# Design review: a three-helix-face minibinder against a bacterial ABM domain

The target is a bacterial ABM domain-containing protein, and the sequence used may be one domain of something larger. The binder is a 66-residue helical minibinder. Structures and binding changes alike are computed by a model; none has been observed in an experiment.

Target sequence: MNEPYLQVIAHYFAKPGNGERVIELLAQLAPPTRAEPGNLDYAYFRSPVDPDHIVILERYRDAGGLDAHRETPHFQRIGIGEIIPLLDRRDVTRYMVLPDTGTATLPGAAR

Starting binder sequence: SRAEKLLERAFAPGLTPSQRQGWVAYLVDEYRDQPEARRLYRKLRREGDKLTPELRRELREFVRRQ

The binder sits on a target surface built from a helical stretch (Arg70 to Pro85) and a neighboring strand (Asp88 to Asp91), with the target's Lys15 and Leu87 in loops beside them. From binder helix 1, Arg2 and Arg9 form salt bridges with target Glu71, although Arg2 also lies near the like-charged target Arg70. Binder helix 2 covers the middle: Gln19 rests on Gly81, Trp23 on Gln76 and Ile80, and Tyr26 on Phe75, Ile80, Ile84 and Arg90, with a hydrogen bond to Arg70. Beside them, binder Asp29 pairs with target Arg90 and Glu30 with Arg70. At the far edge, binder Arg32 reaches Asp91 and the backbone of Arg90, Tyr41 bonds to the backbone of Asp88, and Arg45 pairs with Asp88's side chain.

Each mutant below is built on the incumbent, the best design so far.

## 1. R2E and R9Y

Modeling suggests that, upon R2E and R9Y, the binder loses much of its affinity for the target. The incumbent stays. Both arginines pair with target Glu71 from helix 1. The changes put an acid at position 2 and an uncharged ring at position 9, and the model no longer places the binder with confidence. Probably the lost positive charge opposite Glu71 matters, but the two changes cannot be separated.

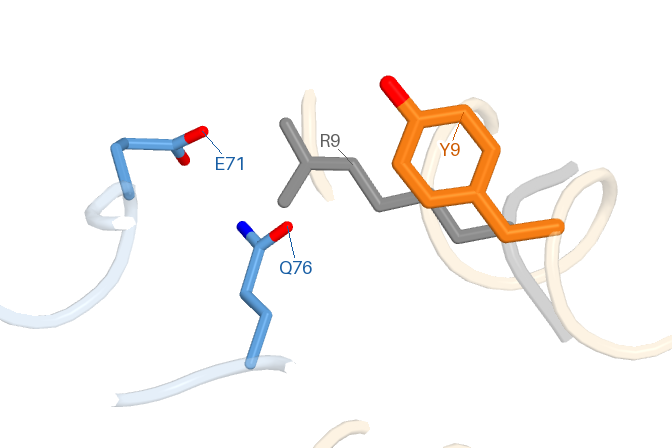
R9Y, with target Glu71 and Gln76 drawn; the old side chain is gray, the new one orange and the target's residues blue, with the mutant laid onto the earlier pose. Here and below, any dashes link polar atoms that lie close in one sampled model; the description keeps to bonds found in a majority of the models.

## 2. Y26T, E30Q and Y41F

The Y26T, E30Q and Y41F variant of the binder is predicted to lose affinity heavily, so the incumbent is kept. Tyr26 is the broad central contact on target Phe75, Ile80, Ile84 and Arg90; Glu30 pairs with Arg70; Tyr41 bonds to the backbone of Asp88. The mutant has no trustworthy placement. Threonine is much smaller than tyrosine, which may leave the middle poorly filled, though the other two changes also remove polar groups.

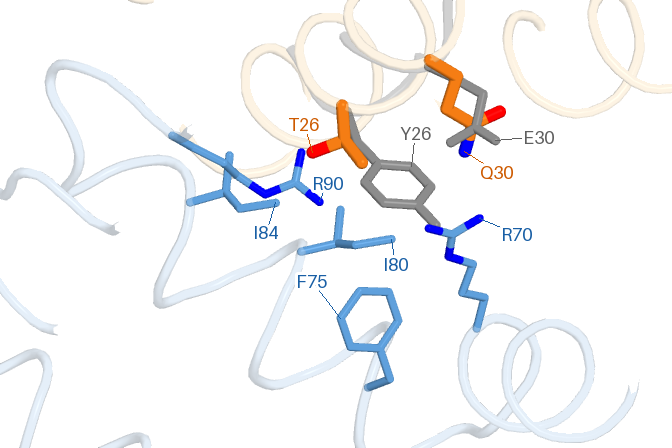
Y26T and E30Q laid onto the earlier pose, with target Arg70, Phe75, Ile80, Ile84 and Arg90.

## 3. R2K, Q21L and E30L

Seemingly, the R2K, Q21L and E30L variant's predicted affinity is far lower than the incumbent's, and the incumbent stands. Lysine keeps the positive charge that Arg2 offers target Glu71. Gln21 only brushes Lys15 and Pro85 at the rim of helix 2. Leucine at position 30, however, cannot form Glu30's salt bridge with Arg70, a likely contributor to the loss. The model finds no dependable pose to confirm it.

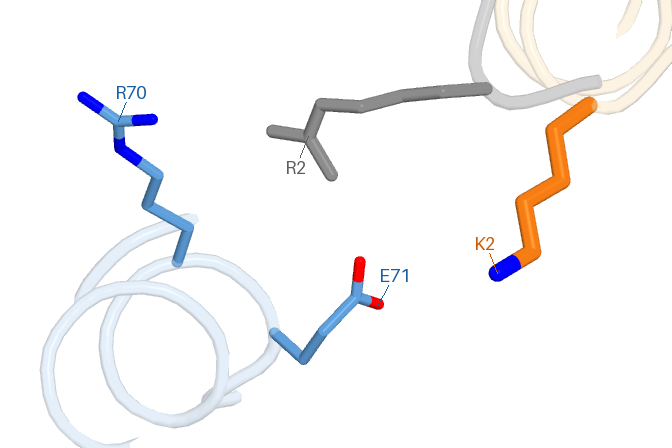
R2K laid onto the earlier pose, with target Arg70 and Glu71.

## 4. W23Y, A25K and Y41H

Basically, W23Y, A25K and Y41H together push predicted binding upward, and this mutant becomes the incumbent. On helix 2, Tyr23 still rests on target Gln76 and Ile80 as the tryptophan did, and adds a hydrogen bond to Gln76. Lys25 replaces an alanine that merely grazed Ile84; it now bonds to the backbone of Ile84 and Leu87, despite sitting near the like-charged Lys15. His41 gives up the tyrosine's bond to the backbone of Asp88. Elsewhere, binder Glu30 gains a salt bridge with Arg90, and Asp49 one with Lys15. The added polar contacts plausibly outweigh the loss at position 41.

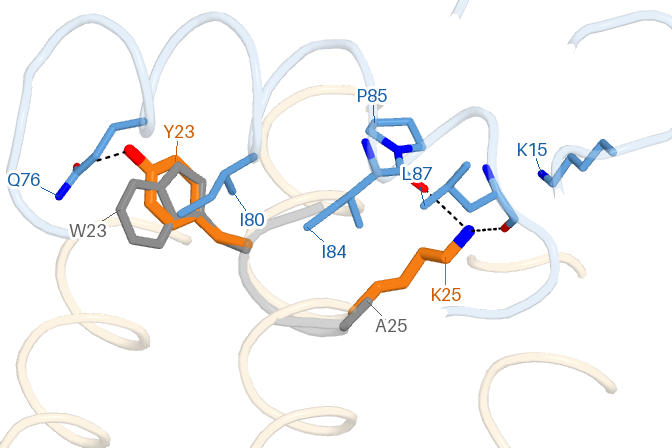
W23Y and A25K, with target Lys15, Gln76, Ile80, Ile84, Pro85 and Leu87.

## 5. Y26M and D29W

Summary line: Y26M, D29W and predicted binding to the target. Direction: upward. The mutant is carried forward. Met26 keeps its place against target Phe75, Ile84 and Arg90, trading Ile80 for Arg70. At position 29, toward the strand, aspartate loses its salt bridge with Arg90, while tryptophan lies across Ile84, Leu87, Asp88, Arg89 and Arg90. A large aromatic side chain can cover more surface than a small acid, which may explain the gain. Binder Ser18 also picks up a hydrogen bond to the backbone of Gly81.

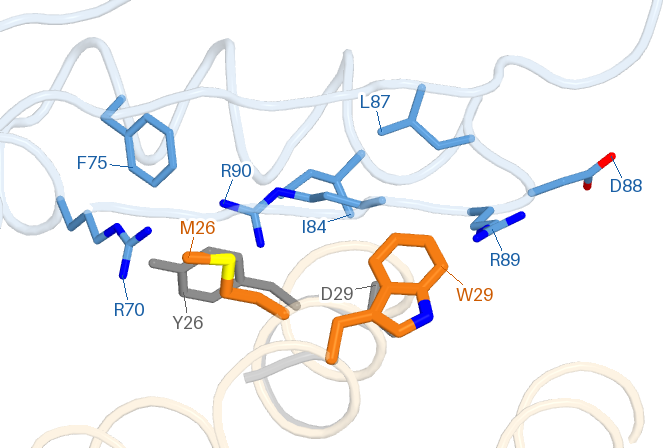
Y26M and D29W, with target Arg70, Phe75, Ile84, Leu87, Asp88, Arg89 and Arg90.

## 6. R9H and G22M

As for R9H and G22M, the binder ends up with far worse modelled binding, and the incumbent remains. Arg9 holds a salt bridge with target Glu71, whereas histidine is mostly uncharged at neutral pH. Gly22 lies on helix 2 close to Ile80, Ile84 and Pro85, where methionine adds considerable bulk. Either change could be at fault, and the pose is too uncertain to say which.

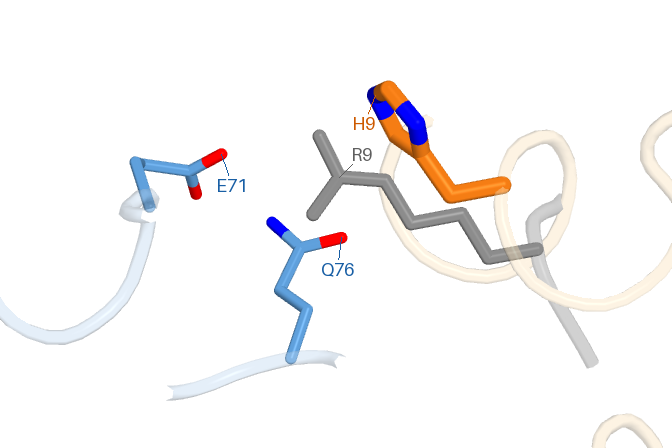
R9H laid onto the earlier pose, with target Glu71 and Gln76.

## 7. Q21R and E58L

Modeling suggests that, upon Q21R and E58L, the binder loses a great deal of affinity for the target; the incumbent is unchanged. The contacts do not explain this. Gln21 makes only a marginal contact with target Pro85, and Glu58, on helix 4, has no lasting contact with the target at all. The mutant's own placement is unreliable, so it offers no further clue.

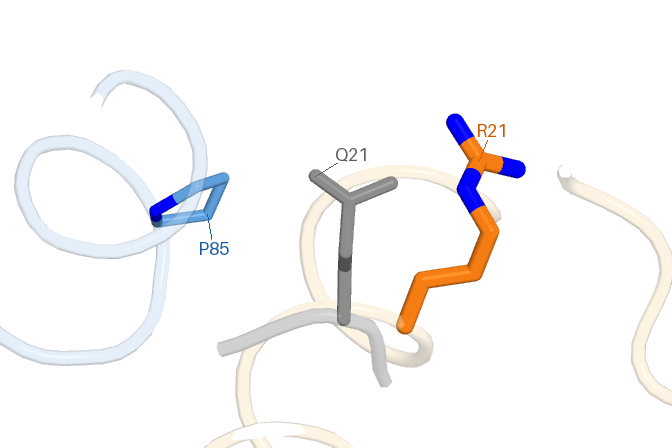
Q21R laid onto the earlier pose, with target Pro85.

## 8. R2Y and G22K

The R2Y and G22K variant of the binder is predicted to lose affinity by a wide margin, and the incumbent stays in place. Arg2 now pairs with both Asp67 and Glu71 on the target, and tyrosine cannot supply that positive charge. Lysine at position 22 puts a long side chain where glycine has none, near Ile80, Ile84 and Pro85. Lost charge or added bulk could each contribute, and no settled pose emerges.

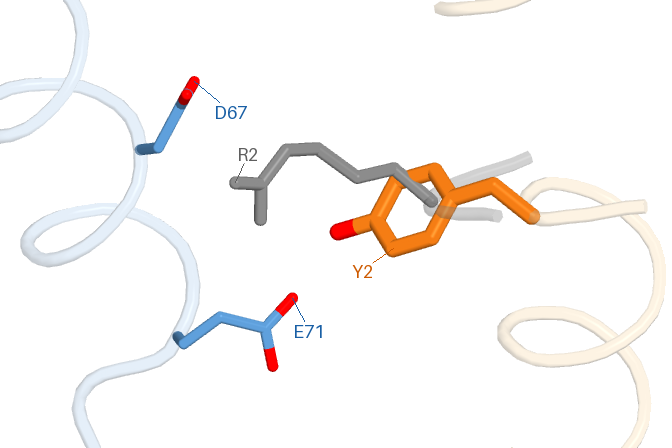
R2Y laid onto the earlier pose, with target Asp67 and Glu71.

## 9. E8R and R32K

Seemingly, the E8R and R32K variant's predicted affinity is higher than the incumbent's, and it takes over. Position 8, on helix 1, has no steady contact with the target before or after. In the loop after helix 2, Arg32 has lost its original partners in the incumbent, while Lys32 forms a salt bridge with target Asp91. Binder Lys5 also gains one with Glu71, Asp49 pairs with Lys15, and Met26 settles on Ile80 again while leaving Arg70. The new opposite-charge pairs probably help, but the share owed to each change is unknown.

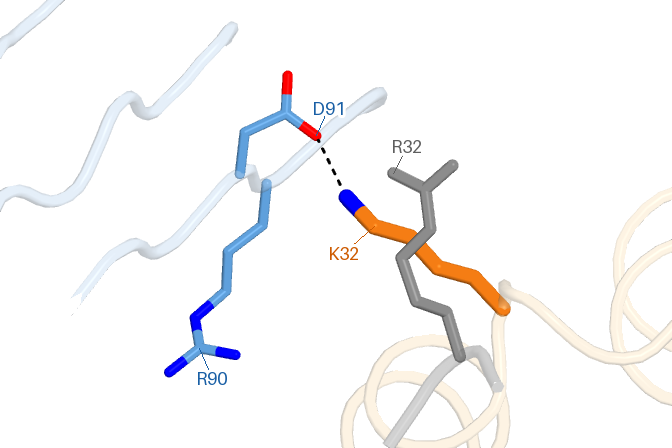
R32K, with target Arg90 and Asp91 and the old binder laid onto the new pose.

## 10. Y23L and D49E

Basically, Y23L and D49E together push predicted binding sharply downward, leaving the incumbent as it was. Tyr23 both bonds to target Gln76 and rests on Ile80; leucine could keep the greasy contact but not the hydrogen bond. Glutamate retains the charge with which Asp49 pairs with Lys15, so charge alone cannot account for any harm there. The tyrosine's lost polar group is the likelier reason, though the pose is unclear.

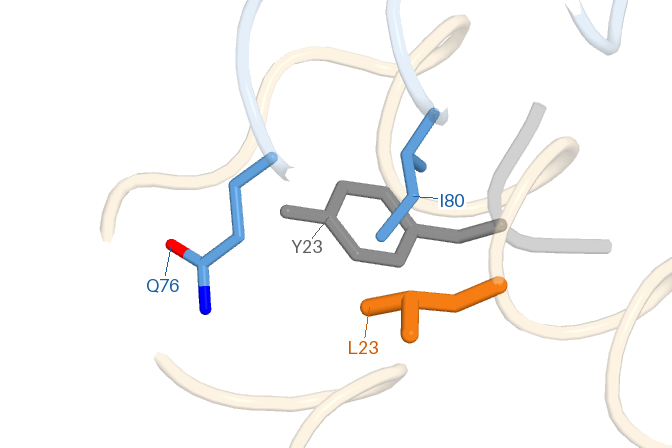
Y23L, with target Gln76 and Ile80.

## 11. R2Q, L44F and D49H

Summary line: R2Q, L44F, D49H and predicted binding to the target. Direction: steeply downward. The incumbent holds. Arg2 sits near the like-charged target Arg70, and its glutamine replacement only grazes Asp67 and Glu71. Position 44, on helix 3, touches nothing on the target either way. His49 loses the aspartate's salt bridge with Lys15, a plausible cost. A new pairing of binder Glu30 with Arg90 does not make up for it.

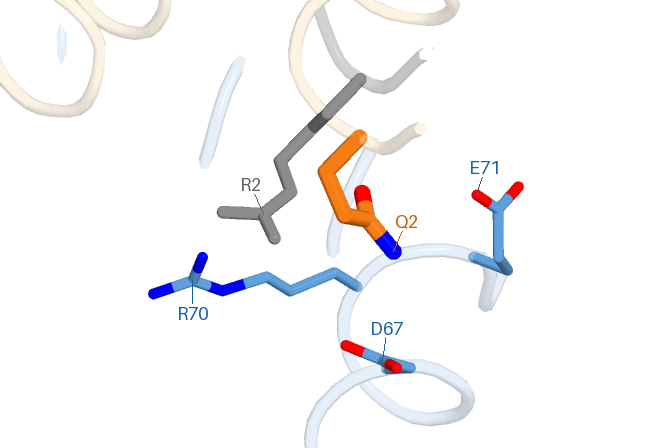
R2Q, with target Asp67, Arg70 and Glu71.

## 12. R2Q, E47L and D49H

As for R2Q, E47L and D49H, the binder ends up with worse modelled binding, and the incumbent is retained. Here Gln2 rests on target Arg70, and position 47, on helix 3, stays clear of the target. His49 again gives up the pairing with Lys15. Binder Glu54 takes up that partner but comes close to the like-charged Asp88, while Glu30 pairs with Arg90. The replacement pairings evidently fall short, perhaps partly because of that repulsion.

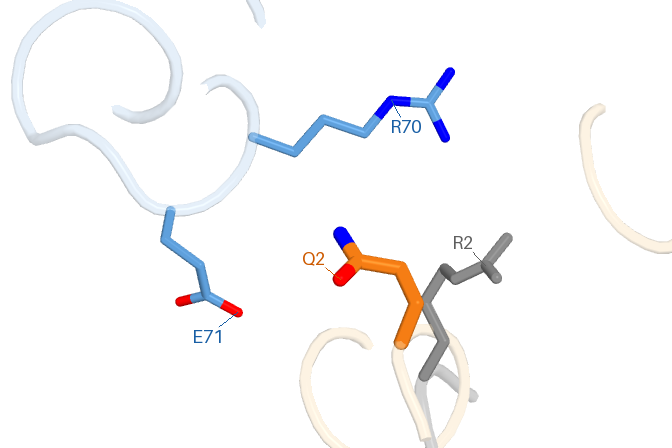
R2Q, with target Arg70 and Glu71.

## 13. S18F, K25M and E30L

Modeling suggests that, upon S18F, K25M and E30L, the binder loses much of its affinity for the target, so the incumbent continues. It also docks differently. Ser18's bond to the backbone of Gly81 gives way to Phe18 lying against target Asp41, Ala43, Leu57 and Arg59. Lys25, which bonds to the backbone of Pro85 and Leu87, becomes a methionine resting on Ile9. Leu30 ends up near Val49. Three polar side chains turn hydrophobic at once, which may favor the shift.

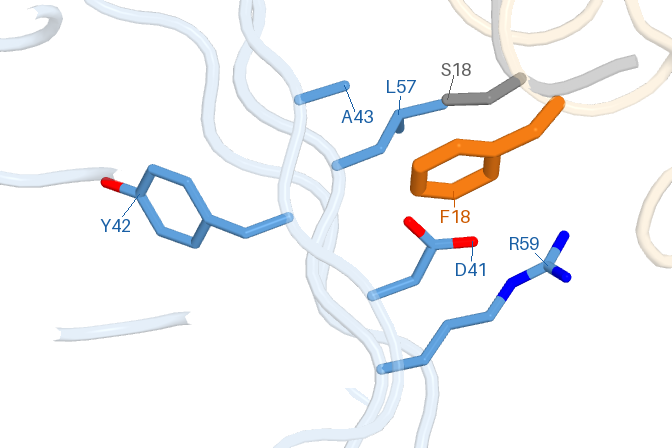
S18F, with target Asp41, Tyr42, Ala43, Leu57 and Arg59 and the old binder laid onto the new pose.

## 14. R9F, Y23P and K25R

The R9F, Y23P and K25R variant of the binder is predicted to lose affinity severely, and the incumbent is kept. Phenylalanine cannot pair with target Glu71 as Arg9 does. Proline removes Tyr23's contacts with Gln76 and Ile80, and it commonly disrupts helices, a likely problem in the middle of helix 2. Arginine at least preserves Lys25's charge. No believable pose is available to weigh the three.

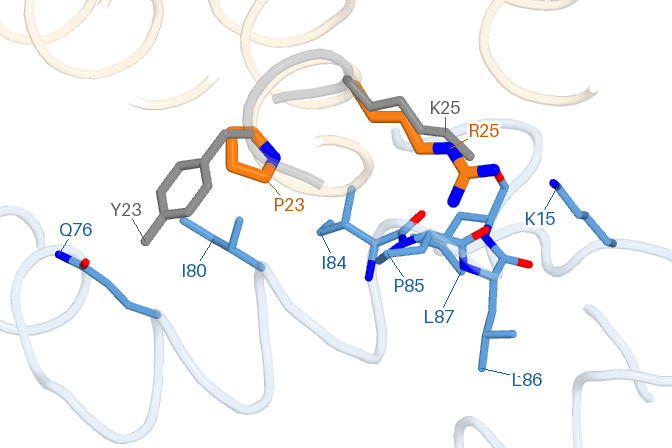
K25R and Y23P laid onto the earlier pose, with target Lys15, Gln76, Ile80, Ile84, Pro85, Leu86 and Leu87.

## 15. S18L and G22R

Seemingly, the S18L and G22R variant's predicted affinity is far lower than the incumbent's, which therefore stays. Leucine cannot make Ser18's side-chain hydrogen bond to the backbone of target Gly81. Arginine is far larger than the glycine that sits close to Ile80, Ile84 and Pro85. Lack of room at position 22 is a reasonable suspicion, but the model commits to no pose.

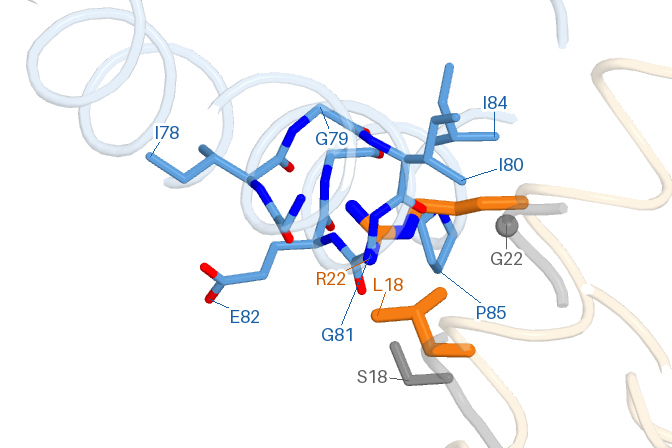
G22R and S18L laid onto the earlier pose, with target residues Arg77 through Pro85.

## 16. R9L, E30L and D49K

Basically, R9L, E30L and D49K together push predicted binding far downward, and the incumbent survives. Arg9 loses its charge opposite target Glu71, and Asp49's attraction to Lys15 becomes a meeting of like charges. Glu30 now has only a faint contact with Arg70. The disrupted charge pairs are the probable cause, without a reliable pose to rank them.

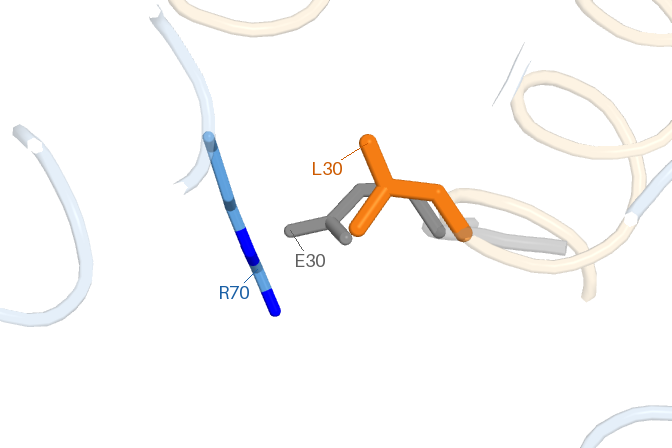
E30L laid onto the earlier pose, with target Arg70.

## 17. L44F and E47L

Summary line: L44F, E47L and predicted binding to the target. Direction: strongly downward. The incumbent remains. Both positions lie on helix 3, away from the target, before and after the changes. The one new contact, binder Arg9 against Gln76, gives no reason for a loss. The interface does not explain this result.

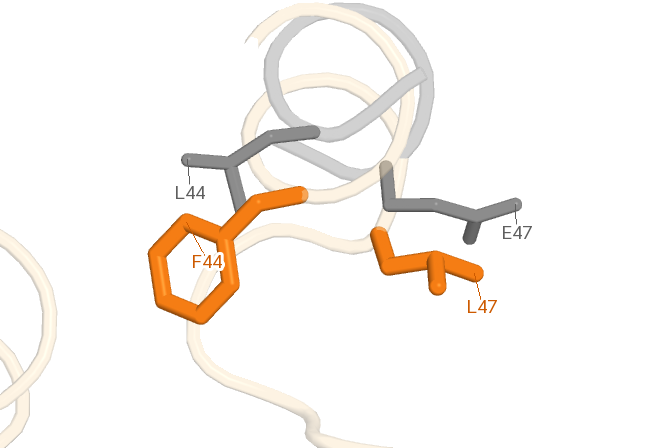
L44F and E47L, with the old binder laid onto the new pose and no target residue close enough to draw.

## 18. R9N, Y23N and E30P

As for R9N, Y23N and E30P, the binder ends up with far worse modelled binding, and the incumbent stands. Asparagine is uncharged, so it cannot replace Arg9's salt bridge with target Glu71. At position 23 it is polar but lacks the tyrosine's ring, which rests on Ile80. Proline at position 30 may also disturb helix 2. The pose is not resolved well enough to divide the blame.

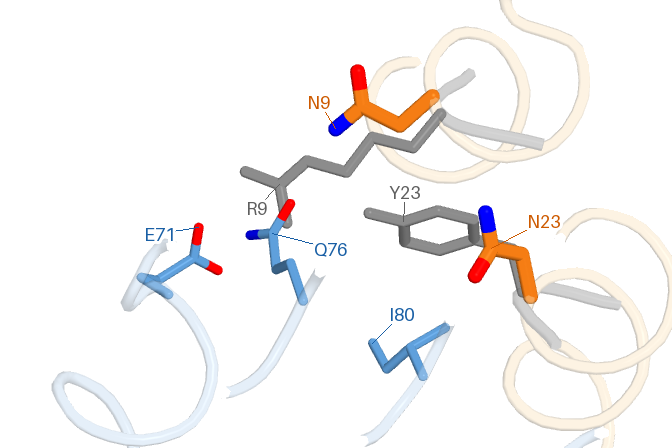
Y23N and R9N laid onto the earlier pose, with target Glu71, Gln76 and Ile80.

## The best design

The best design is the mutant from section 9. It carries W23Y, A25K, Y41H, Y26M, D29W, E8R and R32K, and its predicted binding is far better than the starting design's.

Final binder sequence: SRAEKLLRRAFAPGLTPSQRQGYVKMLVWEYKDQPEARRLHRKLRREGDKLTPELRRELREFVRRQ

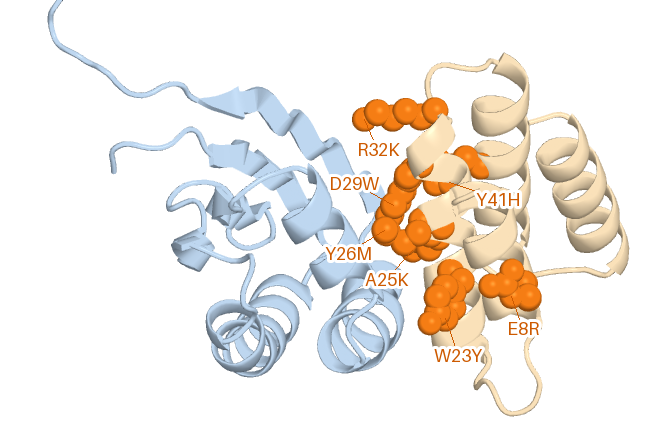
The whole final complex, with the target pale blue, the binder pale orange and the side chains that differ from the start shown as orange spheres.

## What this target wants from a binder

The predictions favor a helix 2 that joins hydrophobic cover to a few well-placed polar groups. Position 23 does best as tyrosine, which meets both Gln76 and Ile80; mutants with leucine, proline or asparagine there all fare far worse, always alongside other changes. Methionine at 26 and tryptophan at 29 arrive together and cover the ground from Phe75 to Arg90. Lysine at 25 reaches the target's backbone near Pro85 and Leu87.

Around that center, the predictions favor charges opposite to the target's. Position 9 wants arginine facing Glu71: all five mutants that replace it, each with an uncharged or mostly uncharged residue, do far worse, though never with that change alone. Lysines at 5 and 32 suit Glu71 and Asp91. Aspartate at 49 suits Lys15, and even glutamate appears in a failed mutant. Arginine at 2 is best left alone, but its role is less clear, since it also sits near Arg70.

Keep position 22 as glycine, because methionine, lysine and arginine all feature in large predicted losses, and keep the small, polar serine at 18. Avoid proline within helix 2 and hydrophobic replacements for its polar residues. Tyrosine's bond to Asp88 from position 41 seems dispensable, since histidine there is part of an improved mutant. Finally, treat helix 3 with care: L44F and E47L together are predicted to be costly without touching the target, so distance from the interface is no guarantee that a change is harmless.